# Designing an antibody Fv against a DUF952 domain-containing protein

The target, from Clavulina sp. PMI_390: MATSSESPHALEPTEPPKYLYKLIPSDAAPPDPMPVTLPLSELDAADGFIHVSTANQVPTTARLYFPQETVLYLARIEYPNVRQHVRWEVLGGILCALLYNGPRLGSAEIESVKKLERKGGNGDVEEETWDQVFHKHDGEGWLVW

The starting Fv: VH: QVQLTESGPGLVAPSQSLSITCTVSGFSLKYDNVHWVRQPPGKGLEWLVVISADGVTAYNSALKSRLSISKDNSKSQVFLKMNSLQTDDTAMYYCARDFFPEYWGQGTTLTVSS VL: DIELTQSPATLSVTPGDSVSLSCRASQSVRKYLHWYQQKSHESPRLLIKYRKTLESGIPSRFSGSGSGTDFTLSINSVETEDFGMYFCQQLGGESVTFGGGTKLEIK

The target's site combines a helical face around Thr60, Arg63 and Leu64 with a strand and turn from Val90 to Leu95. Computation, not experiment, supplies every structure and outcome here. Residues are numbered sequentially along each chain, and each variant is built on and compared with the reference, the best design so far.

## The VH loops and VL CDR3

What happens with VH Phe27Tyr in CDR1 and VL Gly93Leu in CDR3?

Result: The variant underperforms in silico by a wide margin. VH Tyr27 packs against target Asp131 and His135, but VL Leu93 loses glycine's backbone hydrogen bond to target Gly92, which VL Gly92 takes up. A salt bridge from VL Arg30 to target Glu89 also disappears. Leucine may distort the loop, though either mutation could be responsible.

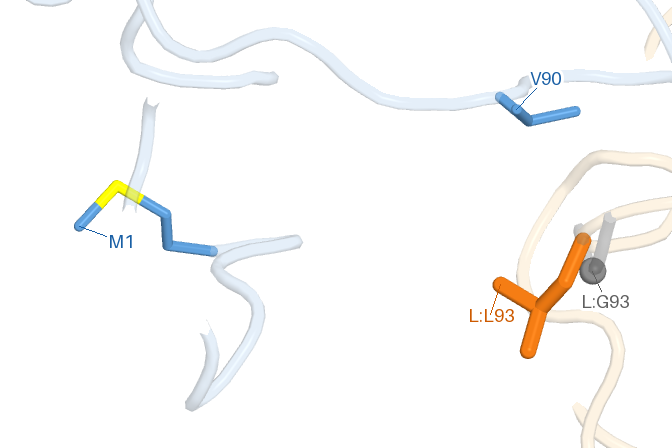
VL Gly93Leu near target Met1 and Val90, with old side chains gray, new ones orange and target residues blue. Each close-up shows one of several predicted models, with close polar atoms joined by dashes; the description keeps to bonds found in a majority of the models.

How do VL Arg51Ala in CDR2 and VL Leu91Thr in CDR3 fare?

Result: The pair outperforms in silico and becomes the reference. VL position 51 makes no lasting contact either way, and VL Thr91 keeps leucine's packing and backbone hydrogen bond with target Gly92. VH Glu102 newly meets target Leu64, but the contacts offer little explanation.

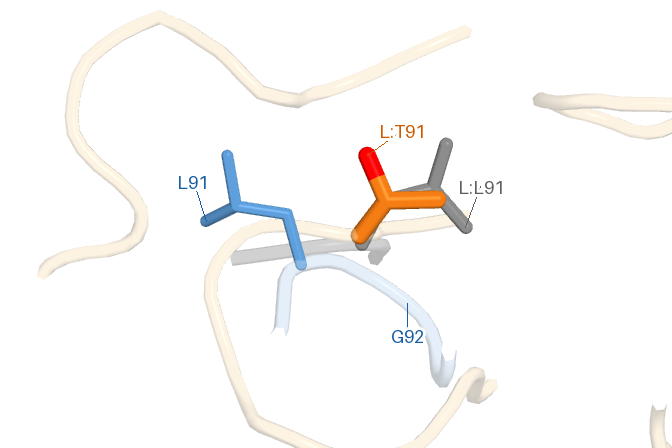
VL Leu91Thr beside target Leu91 and Gly92.

Does VH Ser52Gly, in CDR2, make a difference?

Result: It ties in silico and is not kept. Serine only grazes target Gly93 and Ile94, so there is probably little to lose.

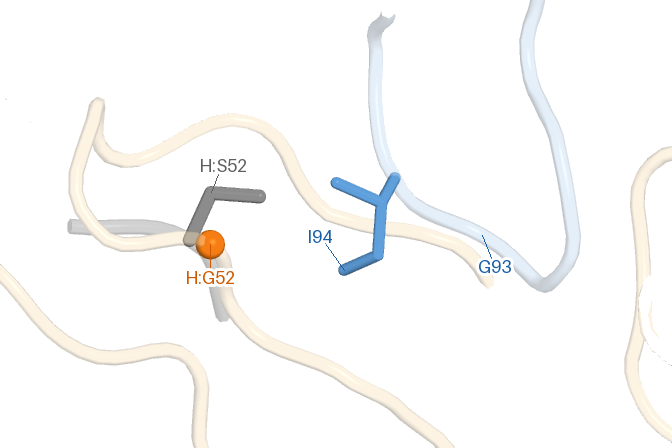
VH Ser52Gly with target Gly93 and Ile94.

What about VH Tyr31Glu in CDR1 with VH Arg97Lys in CDR3?

Result: In silico, this variant underperforms. VH Tyr31 packs against target Asn56, Pro59 and Trp145 and hydrogen-bonds to Asp138. Glutamate gives these up, bonds to target His135 and brings negative charge near Asp131. VH Lys97 also loses arginine's salt bridge to target Asp131. Lost ring packing and charge repulsion are plausible causes.

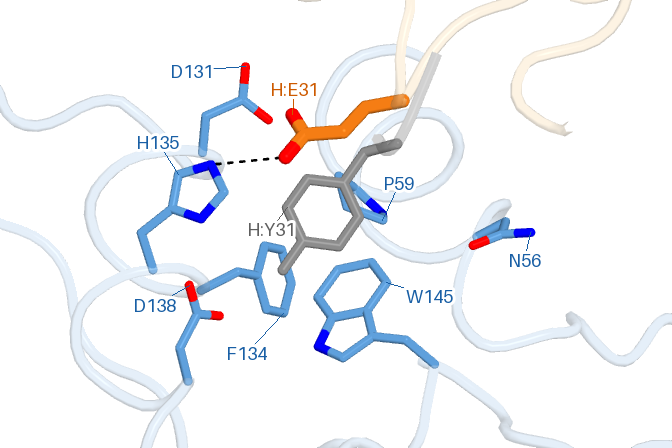
VH Tyr31Glu among target Asn56, Pro59, Asp131, His135, Asp138 and Trp145.

How does VH CDR3 take Phe99Leu and Tyr103Lys?

Result: The in silico standing is about the same, so the reference stays. VH Leu99 preserves packing on target Thr60, Leu64 and Ile94, though not Gln57, suggesting that a smaller hydrophobe can serve. VH position 103 loses only a faint touch on target Arg63.

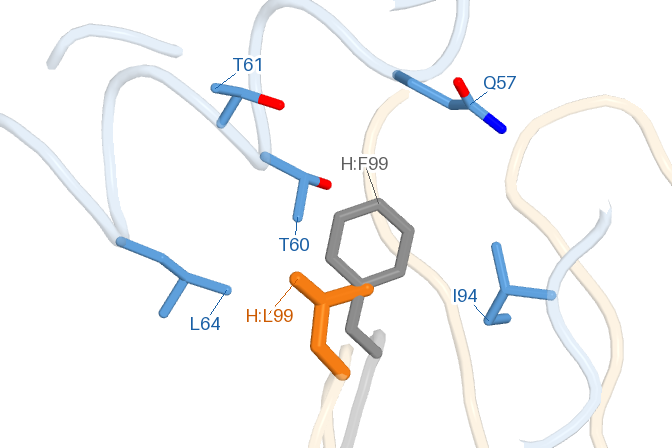
VH Phe99Leu facing target Gln57, Thr60, Thr61, Leu64 and Ile94.

## VH CDR2 and the VL loops

What follows from VH Val56Phe in CDR2 and VL Lys31Arg in CDR1?

Result: This variant outperforms in silico, and both mutations carry forward. VH Phe56 reaches target Val90 and Leu95, where valine had no stable contact. VL Arg31 trades lysine's salt bridge with target Asp47 for packing on Leu43. Added hydrophobic contact may help, but the two effects are not separated.

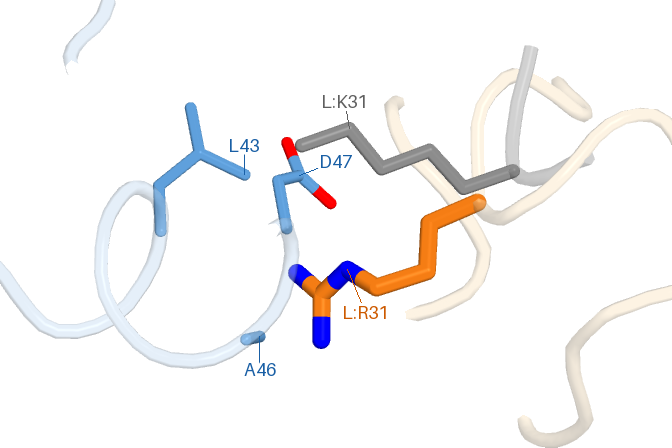
VL Lys31Arg near target Leu43, Ala46 and Asp47.

And if VH Phe56Gln accompanies VL Gly92Ala in CDR3?

Result: The combination underperforms in silico. Polar VH Gln56 only brushes target Leu95, while VL Ala92 makes marginal contacts, much as glycine did. VH Phe99 also leaves target Thr60 and Leu64. Lost packing or a stiffer VL loop could contribute.

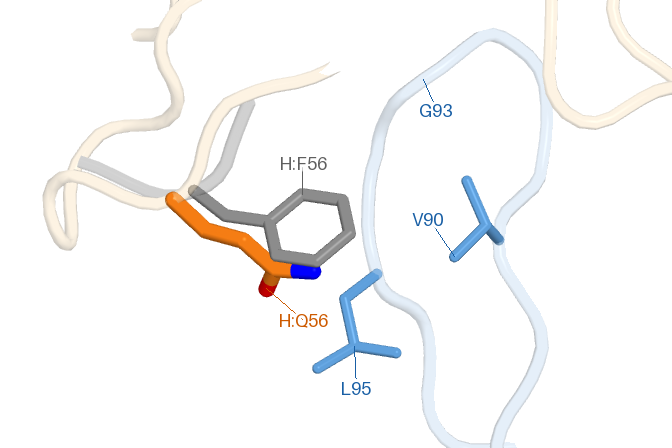
VH Phe56Gln with target Val90, Gly93 and Leu95.

Where do VH Ala58Leu in CDR2 and VL Gly93Glu lead?

Result: They underperform the reference in silico. VH Leu58 still rests on target Gly93, and VL Glu93 keeps the backbone bond to target Gly92. Elsewhere, VH Tyr31 loses target Trp145, VH Val50 loses Ile94, and VL Arg30 loses Glu89. Extra bulk around the target's turn may shift the fit.

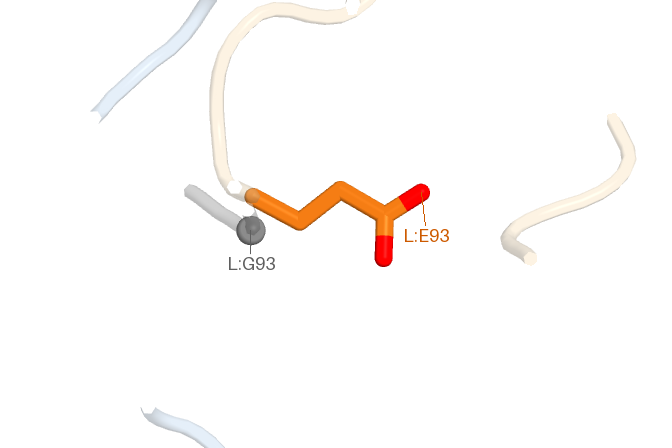
VL Gly93Glu, with no target residue close enough to draw.

What does VL Ser56Asn do in CDR2?

Result: Performance in silico holds level, and the reference is unchanged. Asparagine turns a glancing contact with target Gln68 into a hydrogen bond. Such a peripheral bond may merely replace one with water.

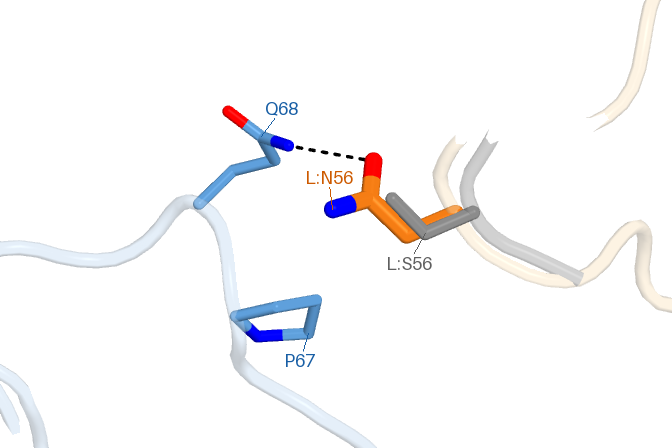
VL Ser56Asn beside target Pro67 and Gln68.

How does VH Phe56Ser combine with VL Glu94Pro in CDR3?

Result: The variant roughly matches the reference in silico and is set aside. VL Pro94 retains packing on target Val90 and the backbone bond to target Gly93. VH Ser56 loses the ring's contacts with target Val90 and Leu95, so either that packing is dispensable or proline compensates.

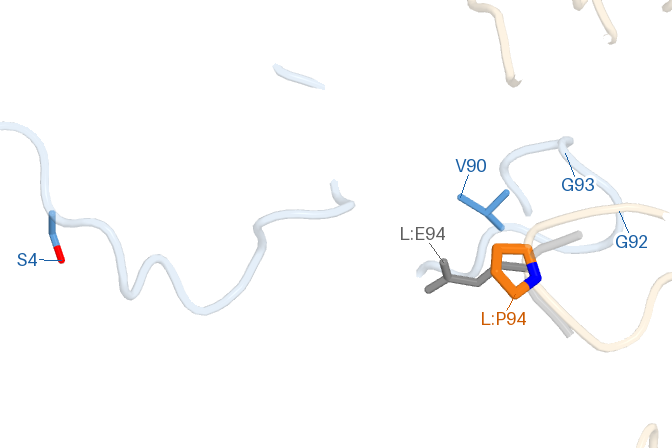
VL Glu94Pro near target Ser4, Val90, Gly92 and Gly93.

## VH CDR3 and the surrounding loops

What comes of VH Asp32Glu in CDR1 with VH Phe99Trp?

Result: No clear change appears in silico, and neither is adopted. VH Glu32 keeps the hydrogen bond to target Thr60 and salt bridge to Arg63, but approaches the like-charged Asp131. VH Trp99 keeps target Leu64 and exchanges Thr60 for Ile94 and Cys96, so a larger ring seems to fit.

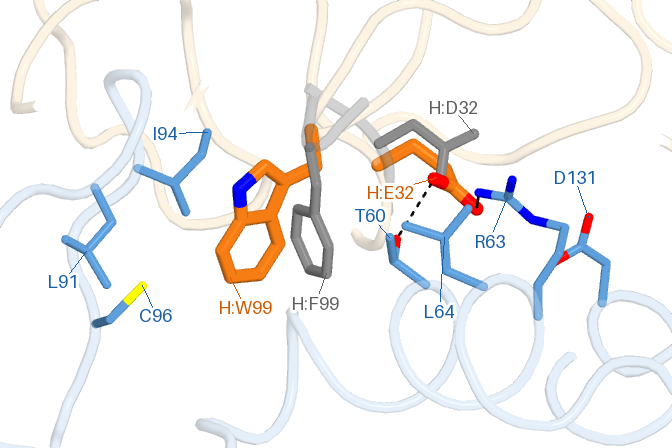
VH Phe99Trp and Asp32Glu with target Thr60, Arg63, Leu64, Ile94, Cys96 and Asp131.

What about VH Arg97Tyr together with VL Tyr50Gln in CDR2?

Result: It is an in silico draw, leaving the reference in place. VH Tyr97 packs on target Arg63 without arginine's like charge. VL Gln50 reproduces tyrosine's packing and hydrogen bond with target Tyr65. The preserved contacts may explain the tie.

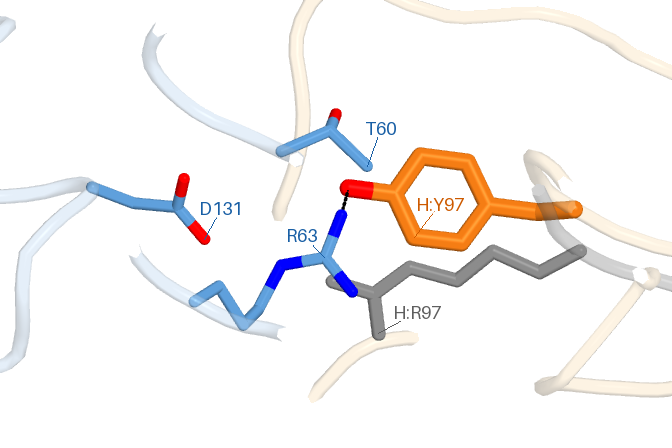
VH Arg97Tyr near target Thr60, Arg63 and Asp131.

How do VH Asn33Asp in CDR1 and the framework mutation VL Lys49Glu compare?

Result: They come out about even in silico and are dropped. VH Asp33 still packs on target Ile94, while VL Glu49 loses lysine's hydrogen bond to the target Leu64 backbone. New bonds from VL Tyr32 to target Asp47 and His51 may offset this.

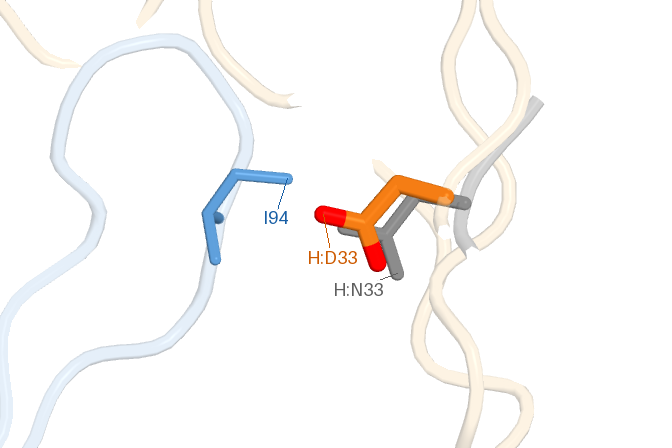
VH Asn33Asp against target Ile94.

What happens with VH Asn33Ser and VH Phe99Ser?

Result: Little changes in silico, so the reference stands. VH Ser33 only skims target Ile94. VH Ser99 replaces packing on target Thr60 and Leu64 with a hydrogen bond to the target Gly92 backbone, while VH Asp98 picks up target Leu64. Even a small polar residue appears tolerable here.

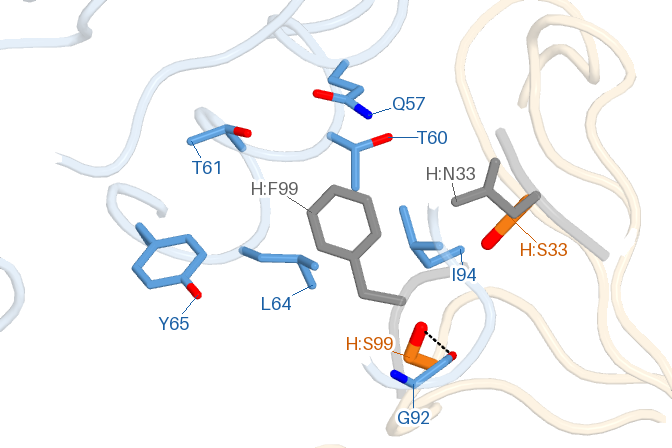
VH Phe99Ser and Asn33Ser with target Thr60, Leu64, Tyr65, Gly92 and Ile94.

What is the effect of VL Tyr32Arg, in CDR1?

Result: Arginine outperforms tyrosine in silico, giving a new reference. Tyrosine makes only light contact with target Asp47, Phe49, His51 and Leu91, whereas arginine packs on target Leu91. Its long, flexible chain may fit better, enough to outweigh losses that include the VH Glu102 salt bridge to target Arg63.

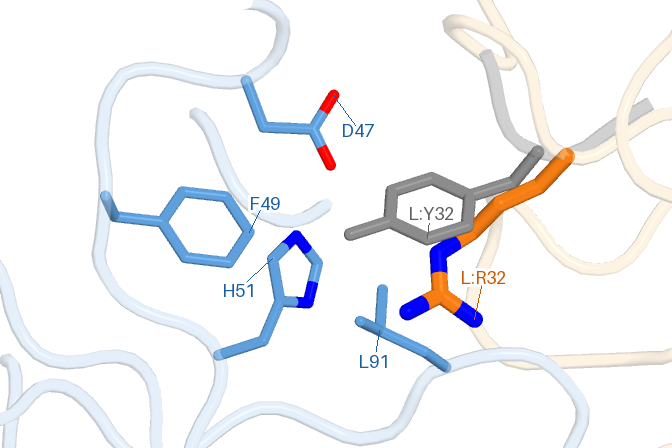
VL Tyr32Arg among target Asp47, Phe49, His51 and Leu91.

How does VH Phe99Val fare alongside VL Gly93Met?

Result: The pair underperforms in silico. VH Val99 keeps target Ile94 but loses Gln57, Thr60, Thr61 and Leu64. VL Met93 retains the backbone bond to target Gly92. Since serine was tolerated at VH 99, smaller size alone is an unlikely explanation, and replacing VL Gly93 may matter.

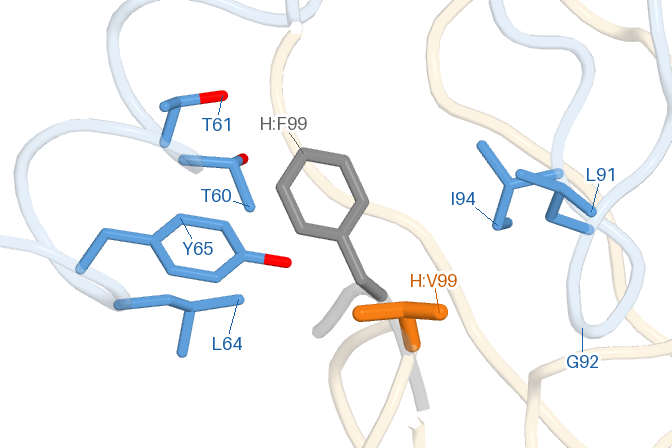
VH Phe99Val with target Thr60, Thr61, Leu64 and Ile94.

## The whole interface

The best design carries VH Val56Phe and VL Lys31Arg, Tyr32Arg, Arg51Ala and Leu91Thr. It far outperforms the start in silico, with a confidently predicted interface.

Its sequence: VH: QVQLTESGPGLVAPSQSLSITCTVSGFSLKYDNVHWVRQPPGKGLEWLVVISADGFTAYNSALKSRLSISKDNSKSQVFLKMNSLQTDDTAMYYCARDFFPEYWGQGTTLTVSS VL: DIELTQSPATLSVTPGDSVSLSCRASQSVRRRLHWYQQKSHESPRLLIKYAKTLESGIPSRFSGSGSGTDFTLSINSVETEDFGMYFCQQTGGESVTFGGGTKLEIK

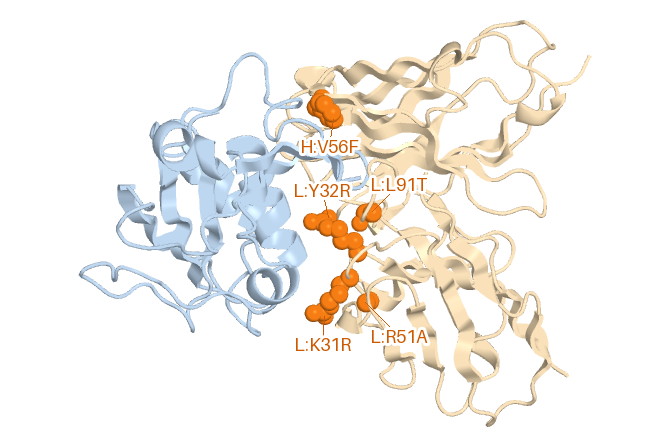
The final complex, with the target pale blue, the binder pale orange and side chains changed from the start as orange spheres.

On the target's helical face, the predictions favor keeping VH Tyr31, whose ring lies on Pro59 and Trp145, and the acidic VH Asp32 and Asp98 opposite Arg63. VH Phe99 spans target Leu64 and Ile94, although leucine, tryptophan and serine are tolerated in paired mutations.

At the target's Gly92–Gly93 turn, the favored design makes backbone hydrogen bonds through VL Thr91, Gly93 and Glu94. Nearby, arginine is preferred to tyrosine at VL 32, against target Leu91, the only gain traced to a single mutation. VH Phe56 covers target Val90 and Leu95 but is not shown to be essential.

The predictions discourage replacing VL Gly93 with a larger residue or putting glutamate at VH 31, near target Asp131, though each was tested only with another mutation.